The starting design was a nanobody set against the protein component of ribonuclease P, which it met with all three CDRs and part of its framework. The structures and effects described here came from computational prediction, not from experiment.

Target sequence: MMALTFRLRKHSDYQRVYKASRKQFAKQMTYFFTLRPQLGPDGTPLRDAEESTPRVGLTVGKVMGKAVDRNRIKRRMREAVRRNIASLSLPVDVVLHPRRSVIDLDFTVLDREVAQVFRMIQKAAEKQQEKQQDKQQNAPPPAS

Starting nanobody: EVQLVESGGGLVQAGGSLRLSCVASGILLSYQILAWYRQPPGNERDWVATIQGSKTYYADSVKGRFTVSRDNAKNTLYLQMNSLEPEDTATYYCWDVNRKIWGQGTLVTVSS

This is the structural model for those sequences.
Amino acid sequence: MMALTFRLRKHSDYQRVYKASRKQFAKQMTYFFTLRPQLGPDGTPLRDAEESTPRVGLTVGKVMGKAVDRNRIKRRMREAVRRNIASLSLPVDVVLHPRRSVIDLDFTVLDREVAQVFRMIQKAAEKQQEKQQDKQQNAPPPAS
Amino acid sequence: EVQLVESGGGLVQAGGSLRLSCVASGILLSYQILAWYRQPPGNERDWVATIQGSKTYYADSVKGRFTVSRDNAKNTLYLQMNSLEPEDTATYYCWDVNRKIWGQGTLVTVSS
């Protein structure tokens, strides 16, 4: 599959994630994430495939090095994301900001760090899902 | 193989009750948003109820009569249907919202 169905692509989606969340820290990267709504206001499920899948974006700024170095970071990160995306089972939008250390990091270590980051995101998203539903339960019911 | 299998359907008199079950195999239902839909004969599938965490939602036509619940230890979603009416006659389906998986369906017939 050459098309990455889990890639966050639009600039506006990156901005939405940054606005809706706070920077989180791991050893080899910083990251942001937010949970997309999974239900309409009346509790009817959103059945569009894009609304139900995790999406992951990368930001690798010019401060990370020359184009060759930035492309190497991107390639290594994309592979680690691909190997671990299945651990995200909620519709989260994630933005990863790898540190320069990713250029030379043993891939097994990088892979393990992405796995840990995704586990932390999944747990946090599960808690957010519970909170969002509690707030929706307290909202007035829709008019008939 | 990943499957959702509904059971508990059948023929019941108006005013009666049925409890539907949807058992998952090959996947865990934990932390998933789950829903019940129904398809009356000759019609499209209509949303019935949703459960997400502790929160439940119901279509207006079933509020007060139907209750959705789940038992994660048994990997099972339930729909308790009380005060059944002939208009509740349909094939009932469970739906895993996150994974986009439908069950096979179970027929409920409510006679007057």

Residues are numbered sequentially along each chain, not by an antibody scheme. The binder's I33, Y37, W47, T50, Q52, Y57 and V97 lay along a target loop running from Q38 to P45. Binder Y31 rested on target E126 in a helix, while N98 and K100 of CDR3 hydrogen-bonded to target Q38 and the backbone of target D48, respectively.

The first mutant, Q52V/Y57F, altered CDR2, where Q52 touched target L39 and Y57 lay against target L39, D42 and G43. Our model suggested that the pair enhanced recognition of the target, and it became the running best. V52 reached target L39 and Q129, F57 spanned target D42, G43, Q133 and Q137, and binder S54 gained a hydrogen bond to target E130. Less polar side chains may have packed better here, though neither substitution was tested alone.

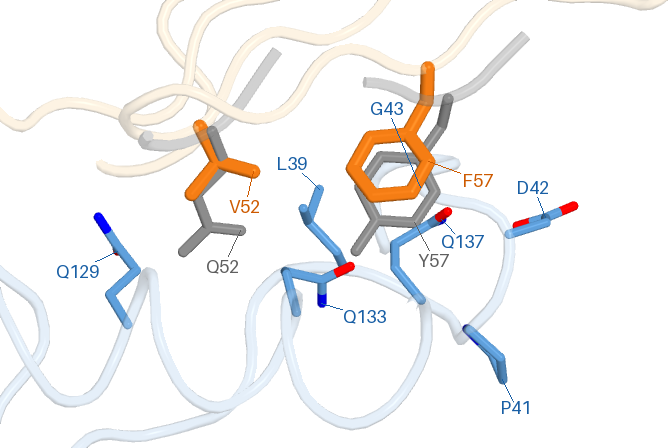
Q52V and Y57F near target L39, D42, G43 and Q129, with old side chains in gray, new ones in orange and target residues in blue. The close-ups each come from a single predicted structure, whose polar contacts are dashed; the text follows the consensus of the predictions, so the two can differ.

Q32L replaced a CDR1 glutamine that hydrogen-bonded to target S89, including its backbone. Following this substitution, the complex showed impaired predicted binding. Leucine made no lasting contact, and binder N98 lost its packing on target P91. The likely cost was the bonding to S89, which a hydrocarbon side chain cannot supply.

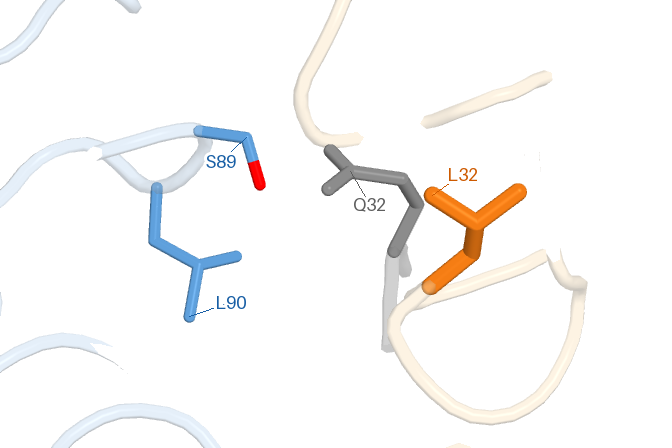
Q32L beside target S89 and L90.

K55R/R99Q changed a CDR2 lysine resting on target D134 and a CDR3 arginine that grazed target S52 and S89. This mutant was predicted to underperform the running best. R55 bonded to the backbone of target Q133, Q99 had no stable partner, and the binder shifted, losing Y31's contact with target E126 and S54's with target E130. Those losses may have outweighed the new bond.

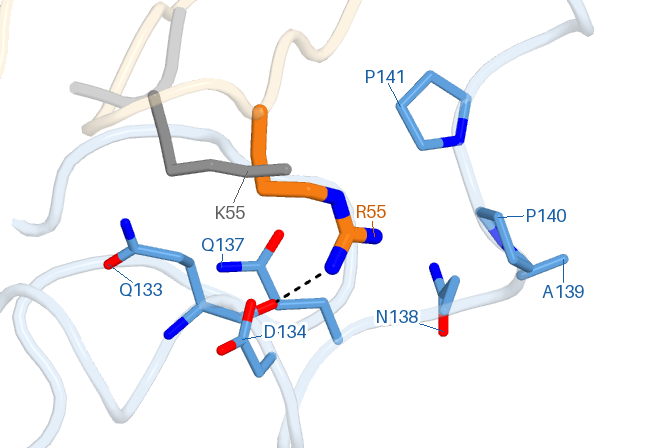
K55R near target Q133, D134 and Q137.

In S54T/K100D, the original serine hydrogen-bonded to target E130 and the lysine packed against target S52. Predicted binding worsened. T54 only brushed E130, and D100 made no steady contact. Either loss could have mattered, and a negative charge may have been unwelcome near target E50.

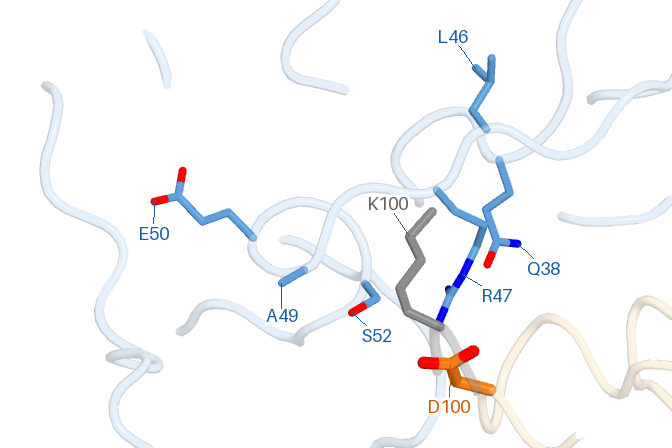
K100D near target R47, E50 and S52.

F57I exchanged the ring lying on target D42, G43, Q133 and Q137 for a branched side chain. In its presence, modelled binding appeared diminished. Isoleucine kept only G43 and Q137, while binder V52 left target L39 and binder S54 lost its bond to target E130. A flat ring probably covered this loop better than a compact aliphatic group.

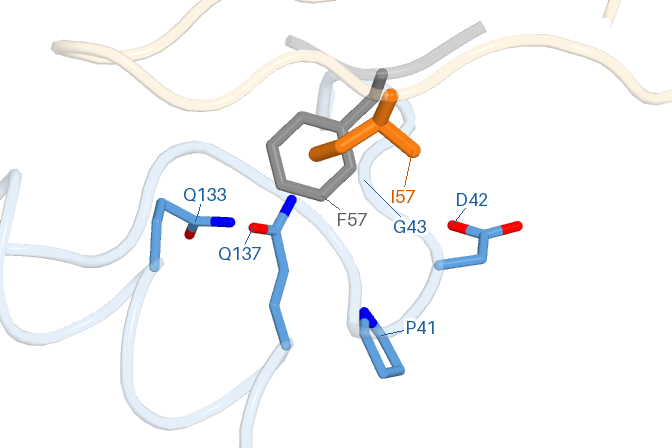
F57I near target D42, G43, Q133 and Q137.

N98M replaced the CDR3 asparagine that touched target P91 and hydrogen-bonded to target Q129. Our model suggested that it hindered recognition. Methionine packed against target Q38, L90, P91 and Q129 but gave up the hydrogen bond, and binder Y31 lost contacts with target E126 and Q129. Broader packing apparently could not replace a well-placed amide.

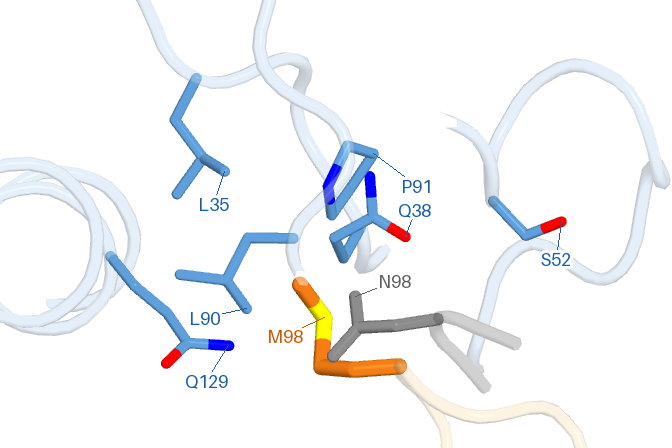
N98M among target Q38, L90, P91 and Q129.

L29S/L34Y changed two CDR1 residues, neither in steady contact with the target. The resulting complex showed improved predicted binding and became the running best. The new residues made no steady contact either, but binder S30 now bonded to target E130, Y31 reached target L90, and N98 bonded to target Q38. Some CDR2 contacts lapsed, including S54's bond to E130. The effect was presumably indirect, perhaps through the shape of CDR1, and could not be assigned to either substitution.

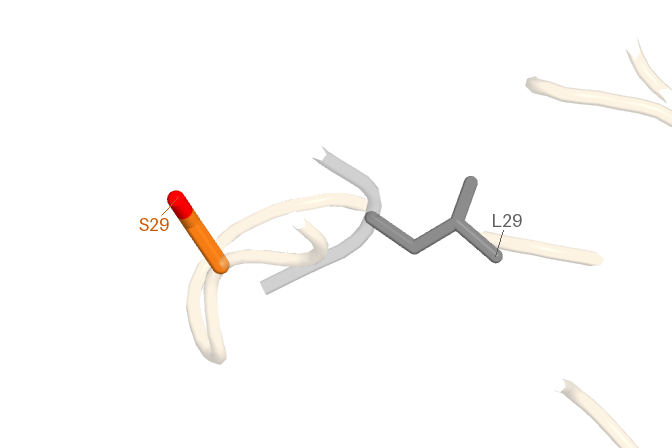
L29S, with the earlier binder superimposed on the new pose and no target residue near enough to draw.

I33L/N98S altered an isoleucine packed against target Q38, L39 and Q129, and the asparagine now bonded to target Q38 and Q129 and touching L90. The mutant was predicted to fall far short of the running best. L33 kept the same neighbors, but S98 retained only the Q38 bond, and binder S30 lost target E130. Serine was probably too short to bridge both glutamines, although leucine's different shape may also have contributed.

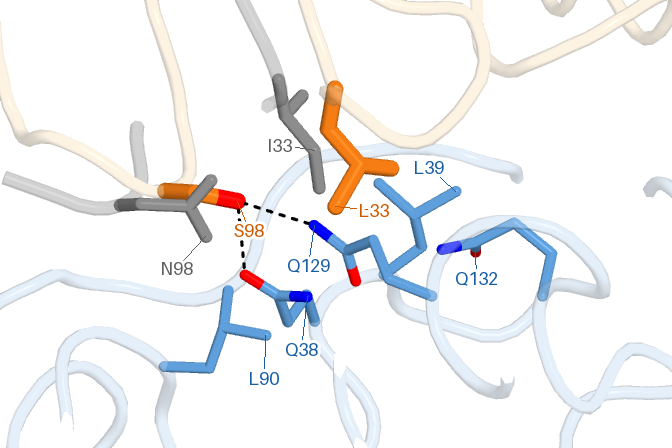
I33L and N98S near target Q38, L39, L90 and Q129.

S30R/F57Y replaced the serine bonded to target E130 and the phenylalanine on target D42 and G43. Binding worsened in the prediction. R30 formed a salt bridge with E130 and Y57 bonded to the backbone of target Q133, while binder N98 lost its bond to target Q38. The contacts did not clearly explain the result, but new polar pairings evidently did not guarantee a gain.

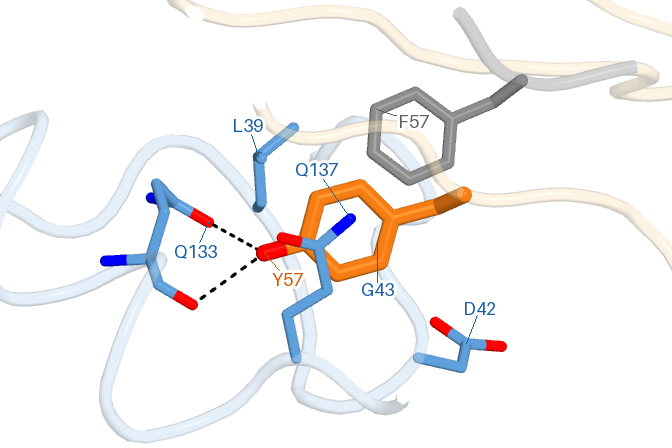
F57Y near target D42, G43, Q133 and Q137.

I33Y/T50R enlarged both the isoleucine on target Q38, L39 and Q129 and a CDR2 threonine that touched target L39 and bonded to the backbone of target G43. With these substitutions, modelled binding appeared greatly diminished. The mutant could not be placed on the target with confidence, so its contacts were unknown. Crowding around L39 was a plausible cause.

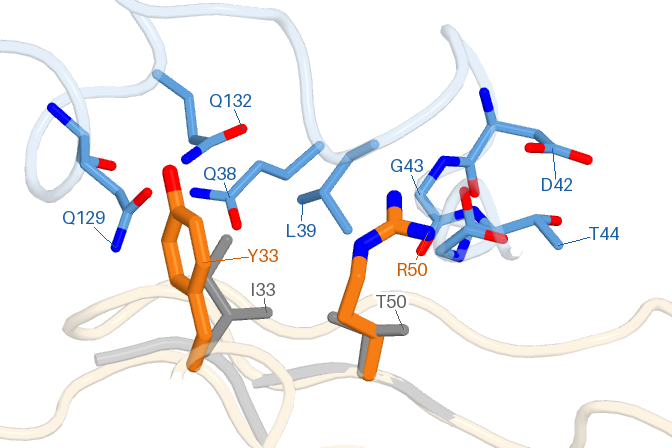
I33Y and T50R superimposed on the earlier design's pose, near target Q38, L39, G43 and Q129.

S30Y put a large aromatic group in place of the serine bonded to target E130. Our model suggested that it severely hindered recognition. Tyrosine scarcely reached E130, and neighboring binder Y31 lost its packing on target L90. Both side chains carry a hydroxyl, but tyrosine probably held it too far out to make the same bond.

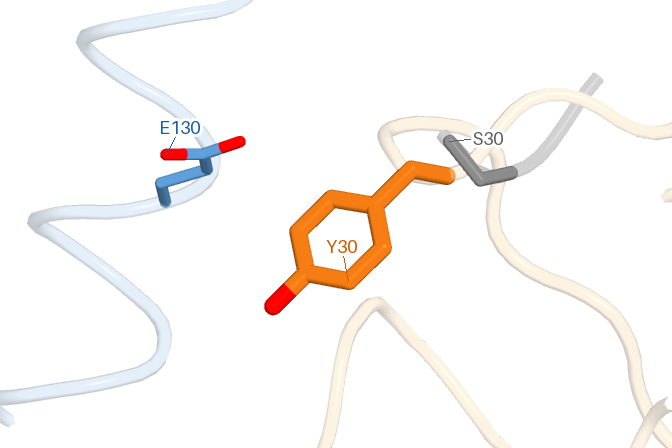
S30Y beside target E130.

Q32L was then made on the current running best, where the glutamine only brushed target Q129. Following the substitution, the complex showed improved predicted binding, and this mutant was carried forward. Leucine also just brushed Q129, so the contacts did not account for the gain. The contrast with the earlier Q32L mutant was instructive: glutamine no longer bonded to target S89, which presumably removed the cost of replacing it.

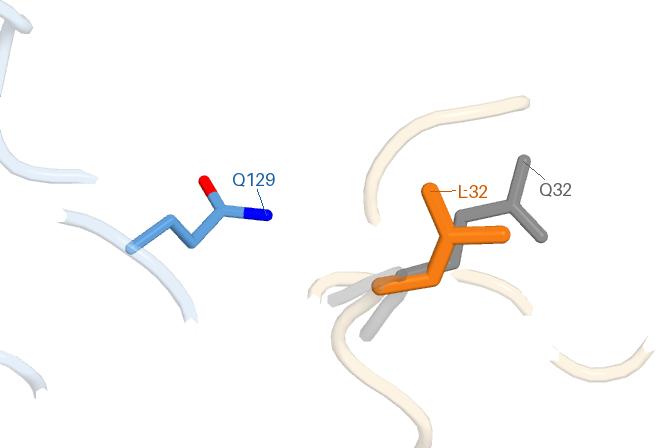
Q32L beside target Q129.

K55Y/F57E replaced the lysine, now bonded to the backbone of target K131 and resting on Q132, and the ring on target D42 and G43. The binder was predicted to underperform the running best by a wide margin. Y55 touched target Q133, E57 kept only G43, and binder Y31 and N98 both lost their bonds to target Q129. Repulsion between E57 and target D42 may have compounded the loss of the lysine's bond.

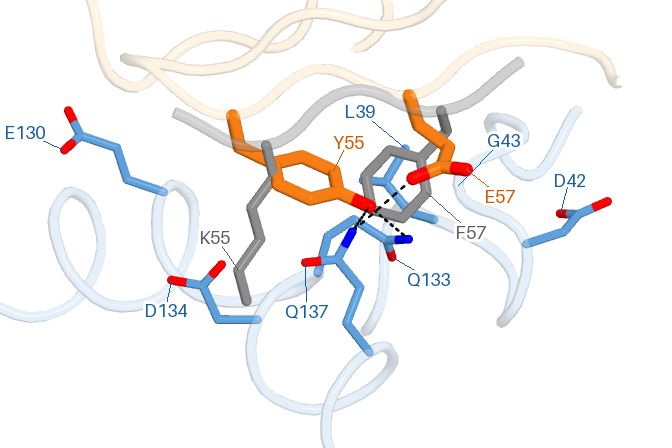
K55Y and F57E near target D42, G43, Q133 and D134.

F57Y/N98I changed the same ring together with the asparagine that bonded to target Q38 and Q129 and touched L90. Computed binding worsened. Y57 bonded to target Q133 and binder K55 gained a salt bridge with target D134, but I98 merely packed on target Q38 and P91, and binder Y31 lost its bond to target Q129. As with methionine, losing the amide at position 98 was a likely cost, though it was not isolated here.

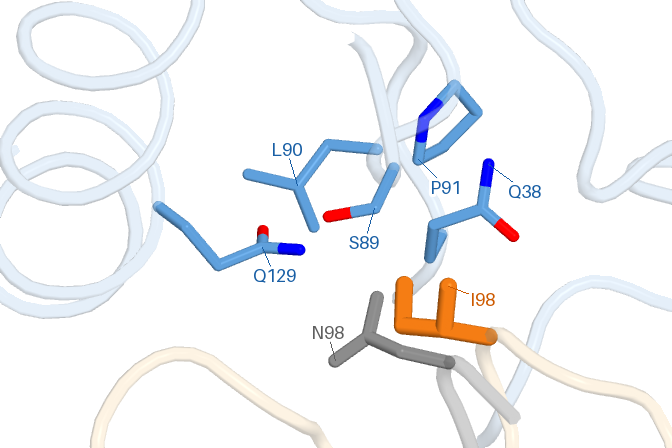
N98I among target Q38, L90, P91 and Q129.

Y31W/G53L altered a CDR2 glycine that grazed target E130 and a well-connected tyrosine, which packed on target L90, E126 and E130, bonded to E126, and used its backbone to bond to Q129. In the presence of this pair, predicted binding appeared sharply diminished. W31 kept only packing on E126, L53 barely met target Q133, and binder S30 lost its bond to target E130. Tryptophan lacks tyrosine's hydroxyl, and added bulk at either position may have displaced CDR1.

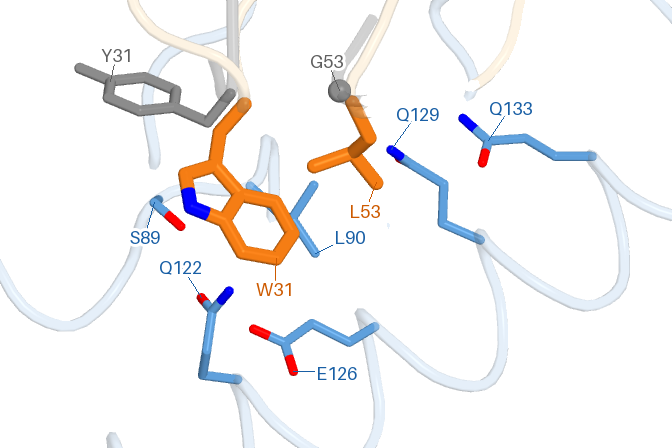
Y31W and G53L near target L90, E126, Q129 and Q133, with the earlier binder superimposed on the new pose.

I33L/F57L placed leucines where isoleucine met target Q38, L39 and Q129 and phenylalanine met target D42 and G43. Our model suggested that this greatly hindered recognition. L33 lost Q38, L57 lost D42 while reaching target Q133 and Q137, and the binder moved, separating its Y37, W47 and T50 from target P45, G43 and L39, respectively. Side-chain shape, beyond hydrophobicity alone, seemed to keep the binder seated on this loop.

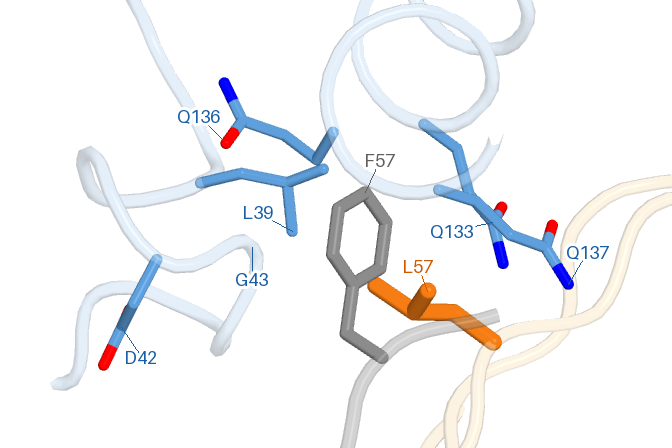
F57L near target D42, G43, Q133 and Q137.

The best design overall carried L29S/Q32L/L34Y/Q52V/Y57F. It was predicted to bind far better than the starting nanobody, with a confidently modelled interface.

Final nanobody: EVQLVESGGGLVQAGGSLRLSCVASGILSSYLIYAWYRQPPGNERDWVATIVGSKTFYADSVKGRFTVSRDNAKNTLYLQMNSLEPEDTATYYCWDVNRKIWGQGTLVTVSS

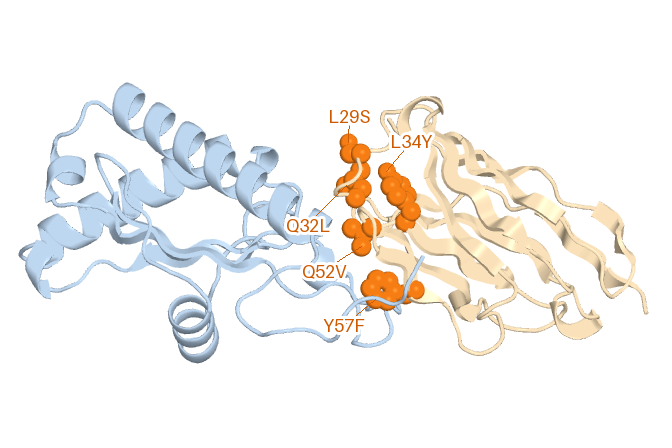
The final complex, with the target in pale blue, the binder in pale orange and side chains that differ from the start as orange spheres.

Taken together, the predictions favored a binder that gripped both the target's Q38–P45 loop and its helix around E126–E130. On the loop, they favored binder I33 and T50 beside target L39 and an uncharged ring, F57, over target D42 and G43. Binder Y37, W47 and V97 covered target P45 but were never varied. On the helix, they favored precisely placed hydrogen bonds: a small hydroxyl at binder position 30 for target E130, tyrosine at 31 for target E126 and Q129, and asparagine at 98 to bridge target Q38 and Q129. Binder V52 packed on target Q129 and Q132, and lysines at binder 55 and 100 met target K131 and S52, respectively. Leucine at binder 32 was favored only once glutamine there had no hydrogen bond to lose.

The predictions most directly disfavored a bulky ring at binder position 30, isoleucine at 57 and methionine at 98. Paired substitutions also cautioned against replacing I33, enlarging positions 31, 50 or 53, or placing acids at 57 or 100.